Designing an antibody against the sulfurtransferase TusA

This site on TusA, from Pseudomonadota, poses a mixed chemical problem. Its largely helical surface sets leucine, isoleucine, proline and phenylalanine beside several arginines and lysines. A binder must cover nonpolar groups without stranding the neighboring charges away from water.

Target sequence: MTEHLLDARGLTCPLPILRARKQLKLLEAGQCLTVLATDPSARRDFPSFCAQTGQRLVEESCDADGVLRFVIEKGA

Starting antibody Fv: VH: EVQLQQSGAELVRPGALVKLSCKASGFTFEFYFTHWVKQRPEQGLEWIGRILLDDGDTIYDPKFQGKASITADTSSNTAYLQLSSLTSEDTAVYYCARRVYSEDEYNKFYWGQGTSVTVSS VL: DIQMTQSPASLSVSVGETVTITCRASENIYNDLAWYQQKQGKSPQLLVYAASNLADGVPSRFSGSGSGTQYSLKINSLQSEDFGNYYCQHDYFLYPWTFGGGTKLEIK

Folding the sequences together gives this model.
């Protein structure tokens, strides 16, 4: 699995989602994008975005420093 | 500064088609949403739809599906609203509004002056 | 679909009074709410975004508050230039915009 990373730390709603959307358009179905975020809104935004656009949210986690991590698989 | 200039007033007949424009100047932002809003005389605001200029992604209120068509020309930084099969119900002022998002921009709402459309037999 | 119920529909008040306009959402909107002022013949002007943030150039007599499904716009010490129409709006980029029905504020 080729690693694709979007570092959206320090960005506020809706920039993490808008940048993720742009990156996902460059990917083929089945490829994954990893997004790092610090805005708490991302916890609502990314699940909603994936549900609305047919992407699969593979992973959602938060590290000890409060950095949110989302792994999104490009849908068909 | 950021300015939205809308096209001039329209007086048209029922069944006609009209295309309204909204030109932005002073913009250098990463993401641009152009929204279109209808306001009938002495009535509230109705959202028609919006376009993301980045890739042309467009969403409409279901009430305006088939009535409205939103397009954009990124080279001229202009968005368009086309209204078809006009009736008296389409007599209104039409506003464009820009929602813009960037790392440094916190005041993200810009409104055009409105375009009056009058549908008259 | 998010429904926005705004009240009152109209209000007649004197200069110097304090007014409160309310907006109720059909579900939690997580403070994604804007307030606009619209004077006759003019485009809407943003007053408040994200429920409580005052837009640039808006006098401090305006304030927004609320959370969940209940939000308010307060105007302290009403001035003669404050008459007009006021609208709340659900403003979240993944969703269509939804406006409240409006409040006509008359100075008298």
């Amino acid at each position: 699995m080729t690693e694709h990373l979007l570092d959206a730390r320090g960005l506020t709603c809706p920039l993490p989602i808008l940048r993720a959307r742009k990156q996902l358009k460059l990917l083929e179905a089945g490829q994954c994008l990893t997004v790092l975020a610090t805005d708490p809104s991302a916890r609502r935004d990314f699940p909603s975005f994936c549900a609305q656009t047919g992407q699969r949210l593979v992973e959602e986690s938060c590290d000890a420093d409060g950095v949110l991590r989302f792994v999104i698989e490009k849908g068909a | 500064e950021v300015q939205l200039q809308q096209s001039g007033a329209e007086l048209v007949r029922p069944g006609a088609l009209v295309k309204l424009s909204c030109k932005a100047s002073g913009f250098t932002f990463e993401f641009y949403f152009t929204h279109w809003v209808k306001q009938r005389p002495e009535q509230g605001l109705e959202w028609i739809g919006r376009i993301l200029l980045d890739d042309g992604d467009t969403i409409y209120d279901p009430k305006f599906q088939g009535k409205a068509s939103i397009t954009a020309d990124t080279s001229s930084n202009t968005a368009y609203l086309q209204l078809s099969s006009l009736t008296s119900e389409d007599t209104a002022v039409y506003y464009c509004a820009r929602r813009v998002y960037s790392e440094d921009e916190y005041n993200k709402f810009y409104w055009g002056q409105g375009t009056s459309v009058t549908v008259s037999s | 679909d998010i429904q926005m119920t705004q009240s009152p529909a109209s209000l007649s008040v004197s200069v110097g009074e304090t007014v409160t306009i309310t907006c109720r959402a059909s579900e939690n909107i997580y403070n994604d709410l804007a307030w606009y002022q619209q004077k006759q013949g003019k485009s809407p002007q943003l007053l408040v975004y994200a429920a409580s943030n005052l837009a640039d150039g808006v006098p401090s007599r305006f304030s927004g508050s609320g959370s969940g499904t209940q939000y308010s716009l307060k105007i302290n010490s009403l001035q003669s230039e404050d008459f007009g129409n006021y609208y709340c709006q659900h403003d979240y980029f993944l969703y269509p915009w939804t406006f409240g029905g409006g409040t006509k504020l008359e100075i008298k």

All structures and changes in binding described here are computed, and none is an experimental observation. Binder residues carry H: for the heavy chain or L: for the light chain, numbered sequentially along each, while target residues have no prefix. Each variant is made from, and compared with, the best design so far, called the incumbent.

1. What happens with H:E103→D and L:L94→S? The variant ranks far worse. In the incumbent, H:E103 in CDR-H3 lies against L11 and forms a salt bridge with R19, while L:L94 in CDR-L3 rests on S48 and F49. Shorter reach and lost nonpolar surface could both matter, but the variant has no reliable pose to inspect.

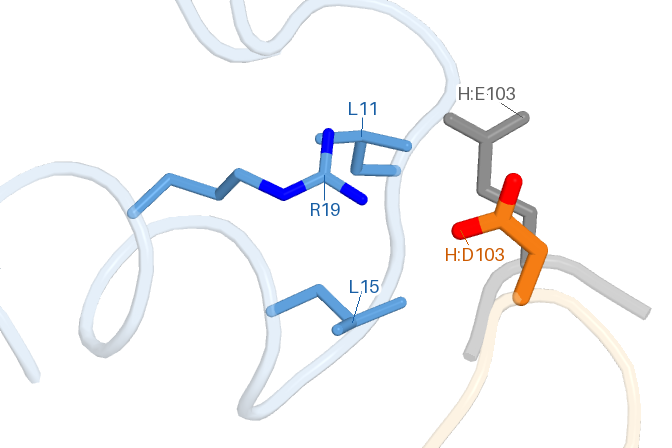
H:E103→D near L11, L15 and R19, with the old side chain gray, the new one orange and target residues blue. Dashes in these pictures mark polar contacts in a single prediction; a bond that most other predictions lack is treated as absent in the text.

2. How do H:D55→R and L:Y92→E fare? They are strongly disfavored by the calculation. H:D55 in CDR-H2 pairs with R21 and K25, and L:Y92 lies against R44 and D45, hydrogen bonding to the latter. The new complex cannot be placed with confidence, but each edit would bring a charge toward a like charge, which suggests repulsion.

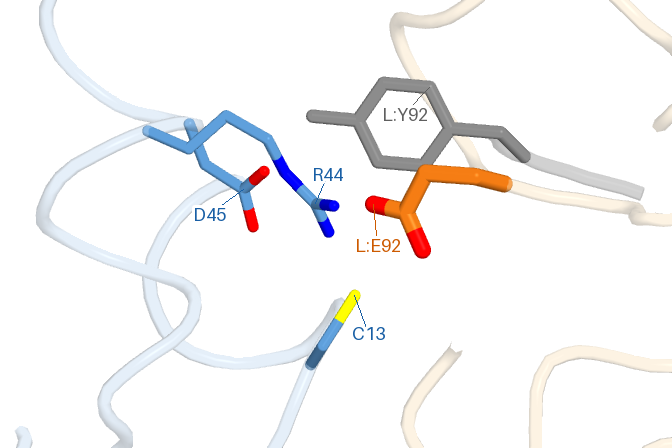
L:Y92→E with target residues C13, R44 and D45.

3. What comes of H:F31→S with H:D57→Q? The pair is predicted to destabilize the complex. The CDR-H1 phenylalanine covers L15, L18 and R19, and the CDR-H2 aspartate pairs with R21. Neither replacement keeps a steady contact. H:D54 moves from K22 to R21 and K25, but H:E30 loses R19, so the rearrangement apparently falls short of compensating.

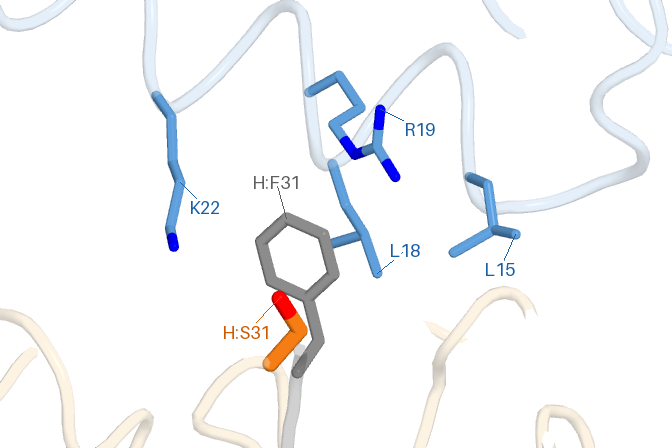
H:F31→S beside L15, L18, R19 and K22.

4. And H:E30→S with H:D57→N? This variant comes out behind in the prediction. The salt bridges from these positions to R19 and R21 disappear, and the asparagine only grazes Q52. The pose shifts, with H:F31 leaving L15 and R19 for R21, and H:F33 leaving L18. The acids may help hold the rings in register.

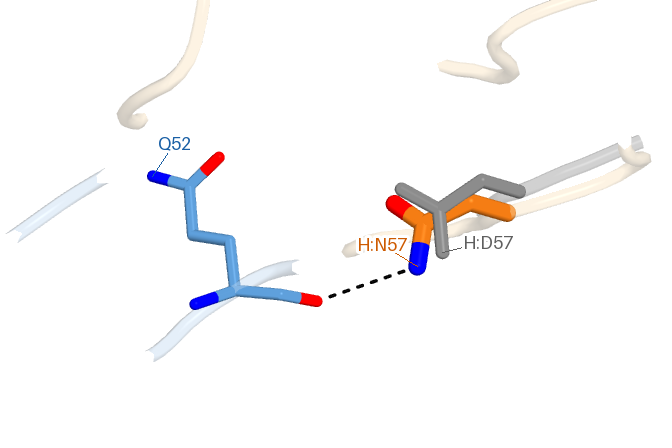
H:D57→N and Q52, with the old binder superimposed on the new pose.

5. What do L:L94→M and L:Y95→E do to CDR-L3? Together they are predicted to be neutral, and the incumbent stays. Methionine keeps the leucine's contact with F49 and trades S48 for D45 and Q52. Position 95 gives up only a faint touch on Q52. A flexible nonpolar chain seems an adequate substitute for leucine here.

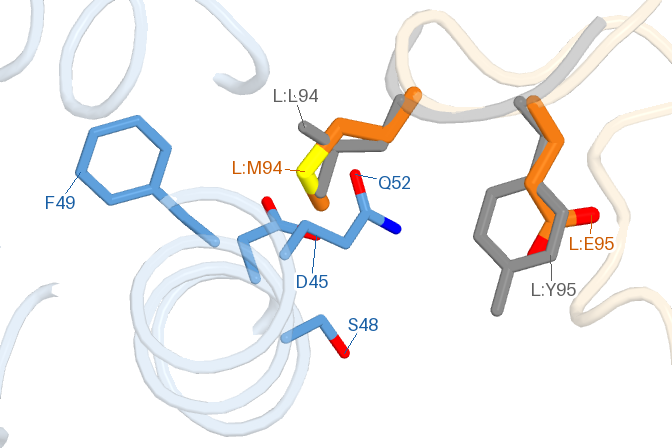
L:L94→M and L:Y95→E with D45, S48, F49 and Q52.

6. How does the calculation treat L:I29→V and L:Y95→P? The variant ranks worse. Position 29 in CDR-L1 skims R44 before and after, proline loses the slight contact with Q52, and H:D54 parts from K22. These changes explain little, although proline's constrained backbone might disturb CDR-L3.

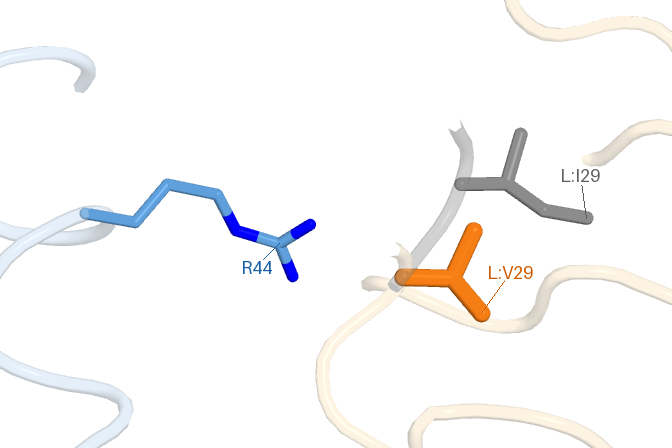
L:I29→V near R44.

7. Does anything change with H:D54→E and L:I29→Q? The ranking is about the same, so neither edit is kept. The aspartate's salt bridge with K22 fades to a marginal contact with glutamate, while glutamine brushes R44 just as isoleucine does. That particular bridge appears to be dispensable.

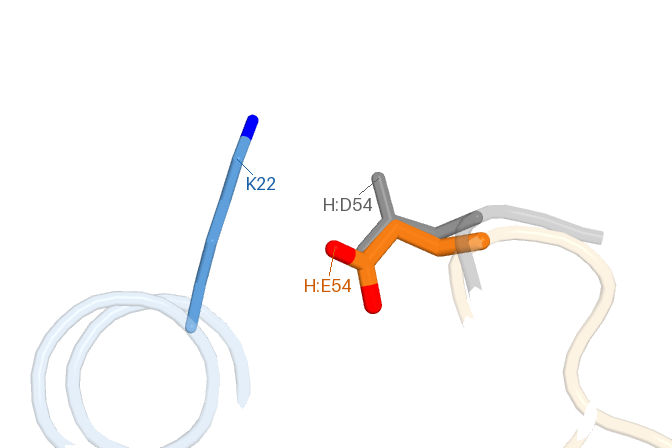
H:D54→E beside K22.

8. What follows from H:D54→G and L:L94→R? The pair is predicted to be strongly deleterious. It removes the acid facing K22 and replaces the leucine on S48 and F49 with a long cation. No dependable pose emerges. Since weakening the K22 bridge is tolerated in variant 7, the arginine is a reasonable suspect, though glycine could also loosen CDR-H2.

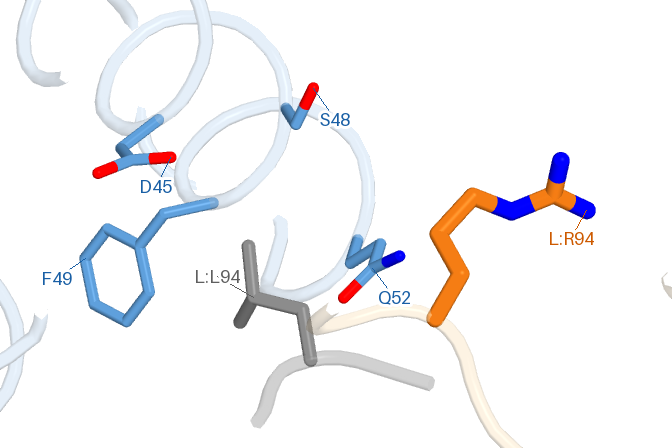
L:L94→R near D45, S48, F49 and Q52, with the variant superimposed on the earlier design's pose.

9. Where do H:F31→V and L:D32→R leave the design? It falls behind the incumbent in the prediction. Valine holds none of the ring's contacts with L15, L18 and R19, so being nonpolar may not suffice without reach. The charge reversal in CDR-L1 gives up R44 for a salt bridge with D39 and contact with C13. L:E27 picks up R44, but the H:E30 and H:D54 bridges are lost.

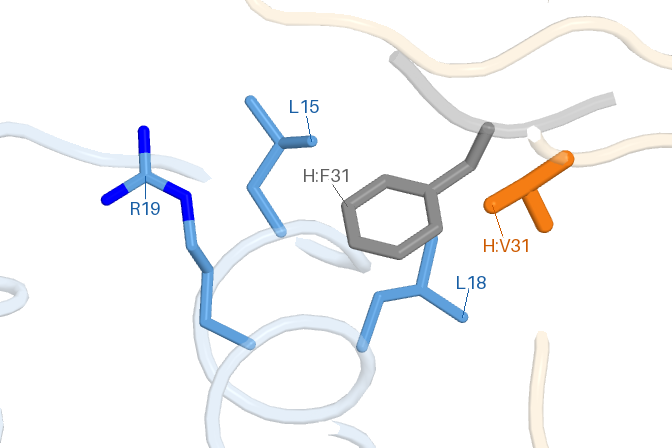
H:F31→V with L15, L18 and R19.

10. What is the effect of H:F33→Q and L:Y30→R? The calculation disfavors them. Glutamine loses the phenylalanine's contact with L18. Arginine lies against R44 as the tyrosine does, but now brings positive charges together, and L:Y92 also leaves R44. Both lost packing and repulsion are plausible costs.

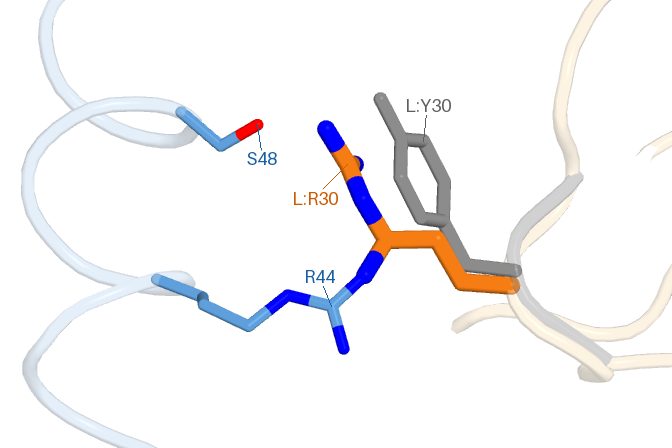
L:Y30→R with R44 and S48, the old binder superimposed on the new pose.

11. What about H:Y32→E in CDR-H1 and H:R99→Q in CDR-H3? The variant ranks better and becomes the incumbent, carrying both edits forward. Neither position steadily touches the target before or after, and the contact gained is between L:Y95 and Q52. Direct contacts hardly explain the result. Both edits make the binder more negative, which may suit this basic site.

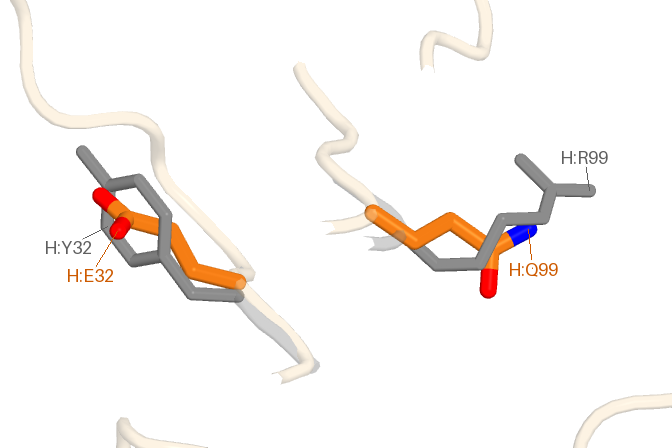
H:Y32→E and H:R99→Q, with no target residue close enough to draw.

12. How do H:E30→Q and H:F31→D compare with the incumbent? They are predicted to be deleterious. Glutamine loses the salt bridge with R19. Aspartate gains one with K22 but abandons L15, L18 and R19. Moving the acid along the loop seems a poor exchange for the original ion pair and aromatic cover.

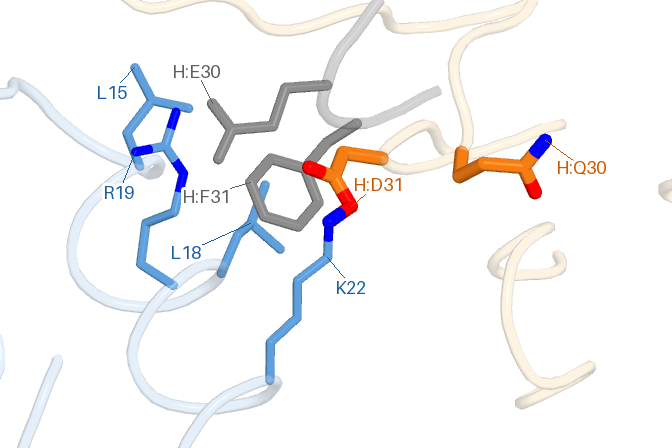
H:F31→D and H:E30→Q with L15, L18, R19 and K22.

13. What results from H:Y101→F and L:Y30→D? They are predicted to stabilize the complex, and both enter the incumbent. Without its hydroxyl, the CDR-H3 ring keeps P14 and adds L15. The aspartate turns simple packing against R44 into a salt bridge. H:Y106 also gains contacts with T12 and C13, including a hydrogen bond to the C13 backbone, while H:D54 loses K22. Each edit suits its surroundings, but their shares cannot be separated.

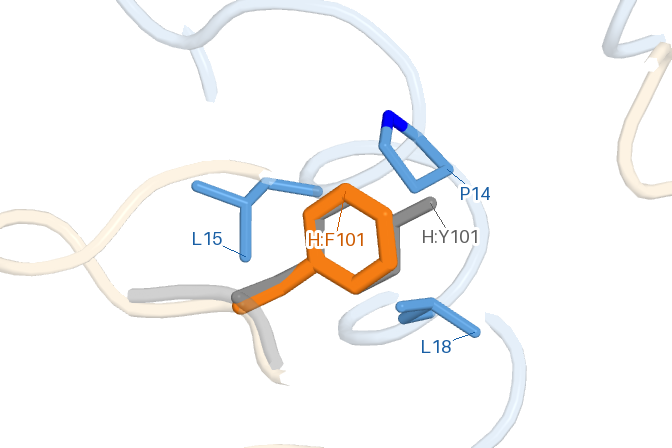
H:Y101→F beside P14, L15 and L18.

14. How are H:D55→V and H:F101→T judged? The variant comes out far behind in the prediction. Valine cannot pair with R21 or K25 and makes no lasting contact. Threonine keeps P14 but loses L15, and H:Y106 gives up T12 and its hydrogen bond to C13. The cost probably reflects some mix of lost charge pairing and thinner nonpolar cover.

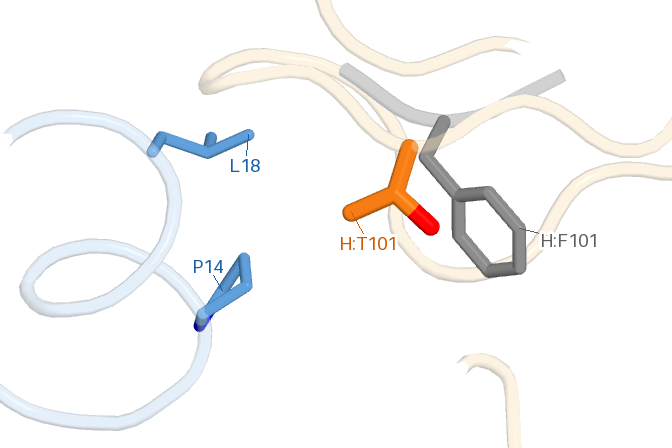
H:F101→T with P14 and L18, the old binder superimposed on the new pose.

15. What do H:T34→Q in CDR-H1 and L:W97→Y in CDR-L3 bring? The calculation favors the pair, and both are carried into the new incumbent. Neither position has a stable target contact in either form. The H:D54 bridge to K22 returns, but variant 7 argues against giving it much weight. An indirect effect on loop shape is possible, though the contacts leave the gain unexplained.

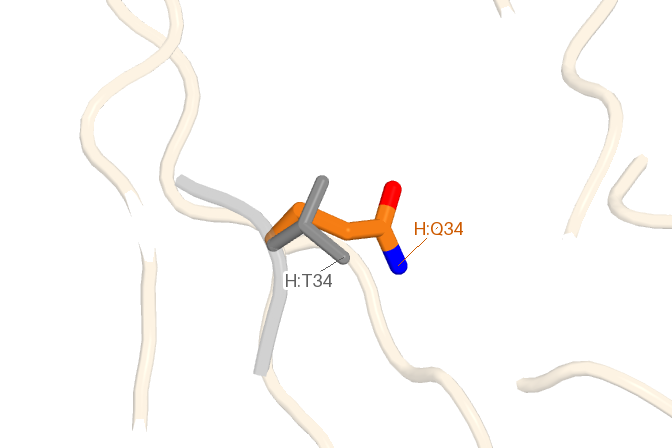
H:T34→Q and L:W97→Y, with no target residue near enough to show.

16. What happens when H:Y106→Q joins L:L94→N? The variant ranks worse. In this incumbent H:Y106 only brushes T12, so glutamine gives up little direct contact. L:L94 rests on S48 and F49, and its backbone hydrogen bonds to Q52. Asparagine also bonds to Q52 but loses the packing, which is the likelier cost.

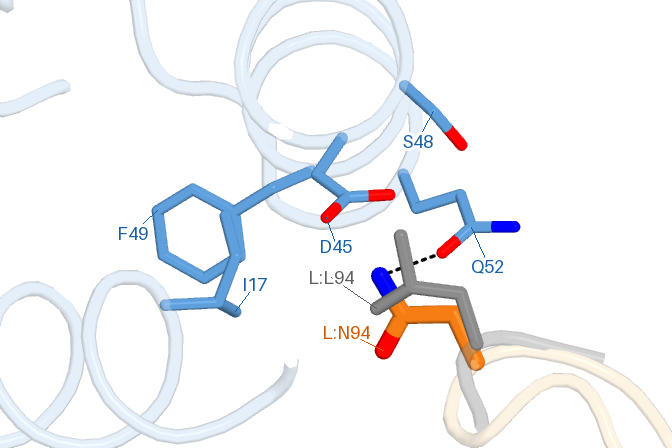
L:L94→N among I17, D45, S48, F49 and Q52.

17. How do H:D55→E and L:Y92→I turn out? They are predicted to destabilize the complex. Glutamate preserves the salt bridges with R21 and K25. Isoleucine stays against R44 but loses the tyrosine's packing and hydrogen bond with D45, and neighboring light-chain contacts rearrange. This points toward position 92, although a cost from the longer acid cannot be excluded.

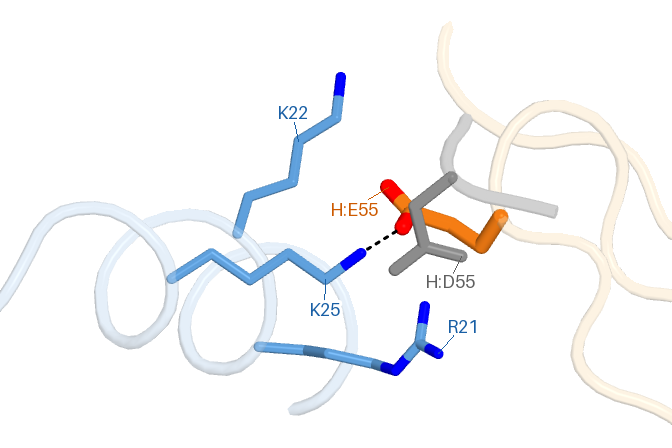
H:D55→E with R21, K22 and K25.

18. What is the outcome of H:E30→S with L:L94→F? The variant is heavily disfavored by the calculation. Serine again forfeits the bridge to R19. Phenylalanine retains the backbone bond to Q52 but lies against I17 instead of S48 and F49, and L:F93 loses D45. The ring may fit poorly where leucine sits, though the missing acid could also contribute.

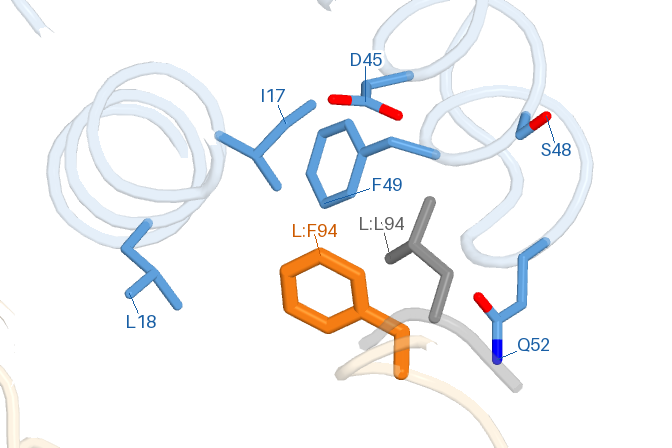
L:L94→F among I17, L18, D45, S48, F49 and Q52.

The best design overall is variant 15, which carries H:Y32→E, H:T34→Q, H:R99→Q, H:Y101→F, L:Y30→D and L:W97→Y. It ranks far better than the start, and its interface is predicted with confidence.

Final design: VH: EVQLQQSGAELVRPGALVKLSCKASGFTFEFEFQHWVKQRPEQGLEWIGRILLDDGDTIYDPKFQGKASITADTSSNTAYLQLSSLTSEDTAVYYCARQVFSEDEYNKFYWGQGTSVTVSS VL: DIQMTQSPASLSVSVGETVTITCRASENIDNDLAWYQQKQGKSPQLLVYAASNLADGVPSRFSGSGSGTQYSLKINSLQSEDFGNYYCQHDYFLYPYTFGGGTKLEIK

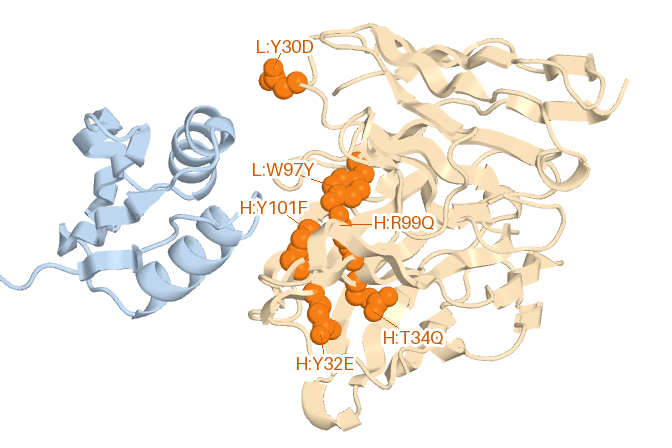
The whole final complex, with the target pale blue, the binder pale orange and side chains that differ from the start as orange spheres.

What does this target want from a binder? Because edits come in pairs, preferences at single positions are inferences, but the predictions favor aromatic cover over the nonpolar patch. H:F31, H:F33 and H:F101 share P14, L15 and L18, while L:F93 meets C13, P14 and I17. At L:94, beside F49, leucine or methionine appears to fit. At L:92, tyrosine offers both packing and a hydrogen bond to D45.

Around this patch, the predictions favor acids facing the basic residues: H:E30 and H:E103 at R19, H:D55 at R21 and K25, H:D57 at R21, and L:D30 and L:D32 at R44. The pairing of H:D54 with K22 seems less important. Positions without direct contact also deserve attention, since two of the favored pairs lie there.

The predictions argue against adding arginine opposite the target's basic residues, neutralizing the acids at R19 and R21, and shrinking the rings over the nonpolar patch. They also disfavor variants with a polar, charged or aromatic residue at L:94, and those that put an acid in place of H:F31 or L:Y92, so negative charge appears useful only where it is suitably placed.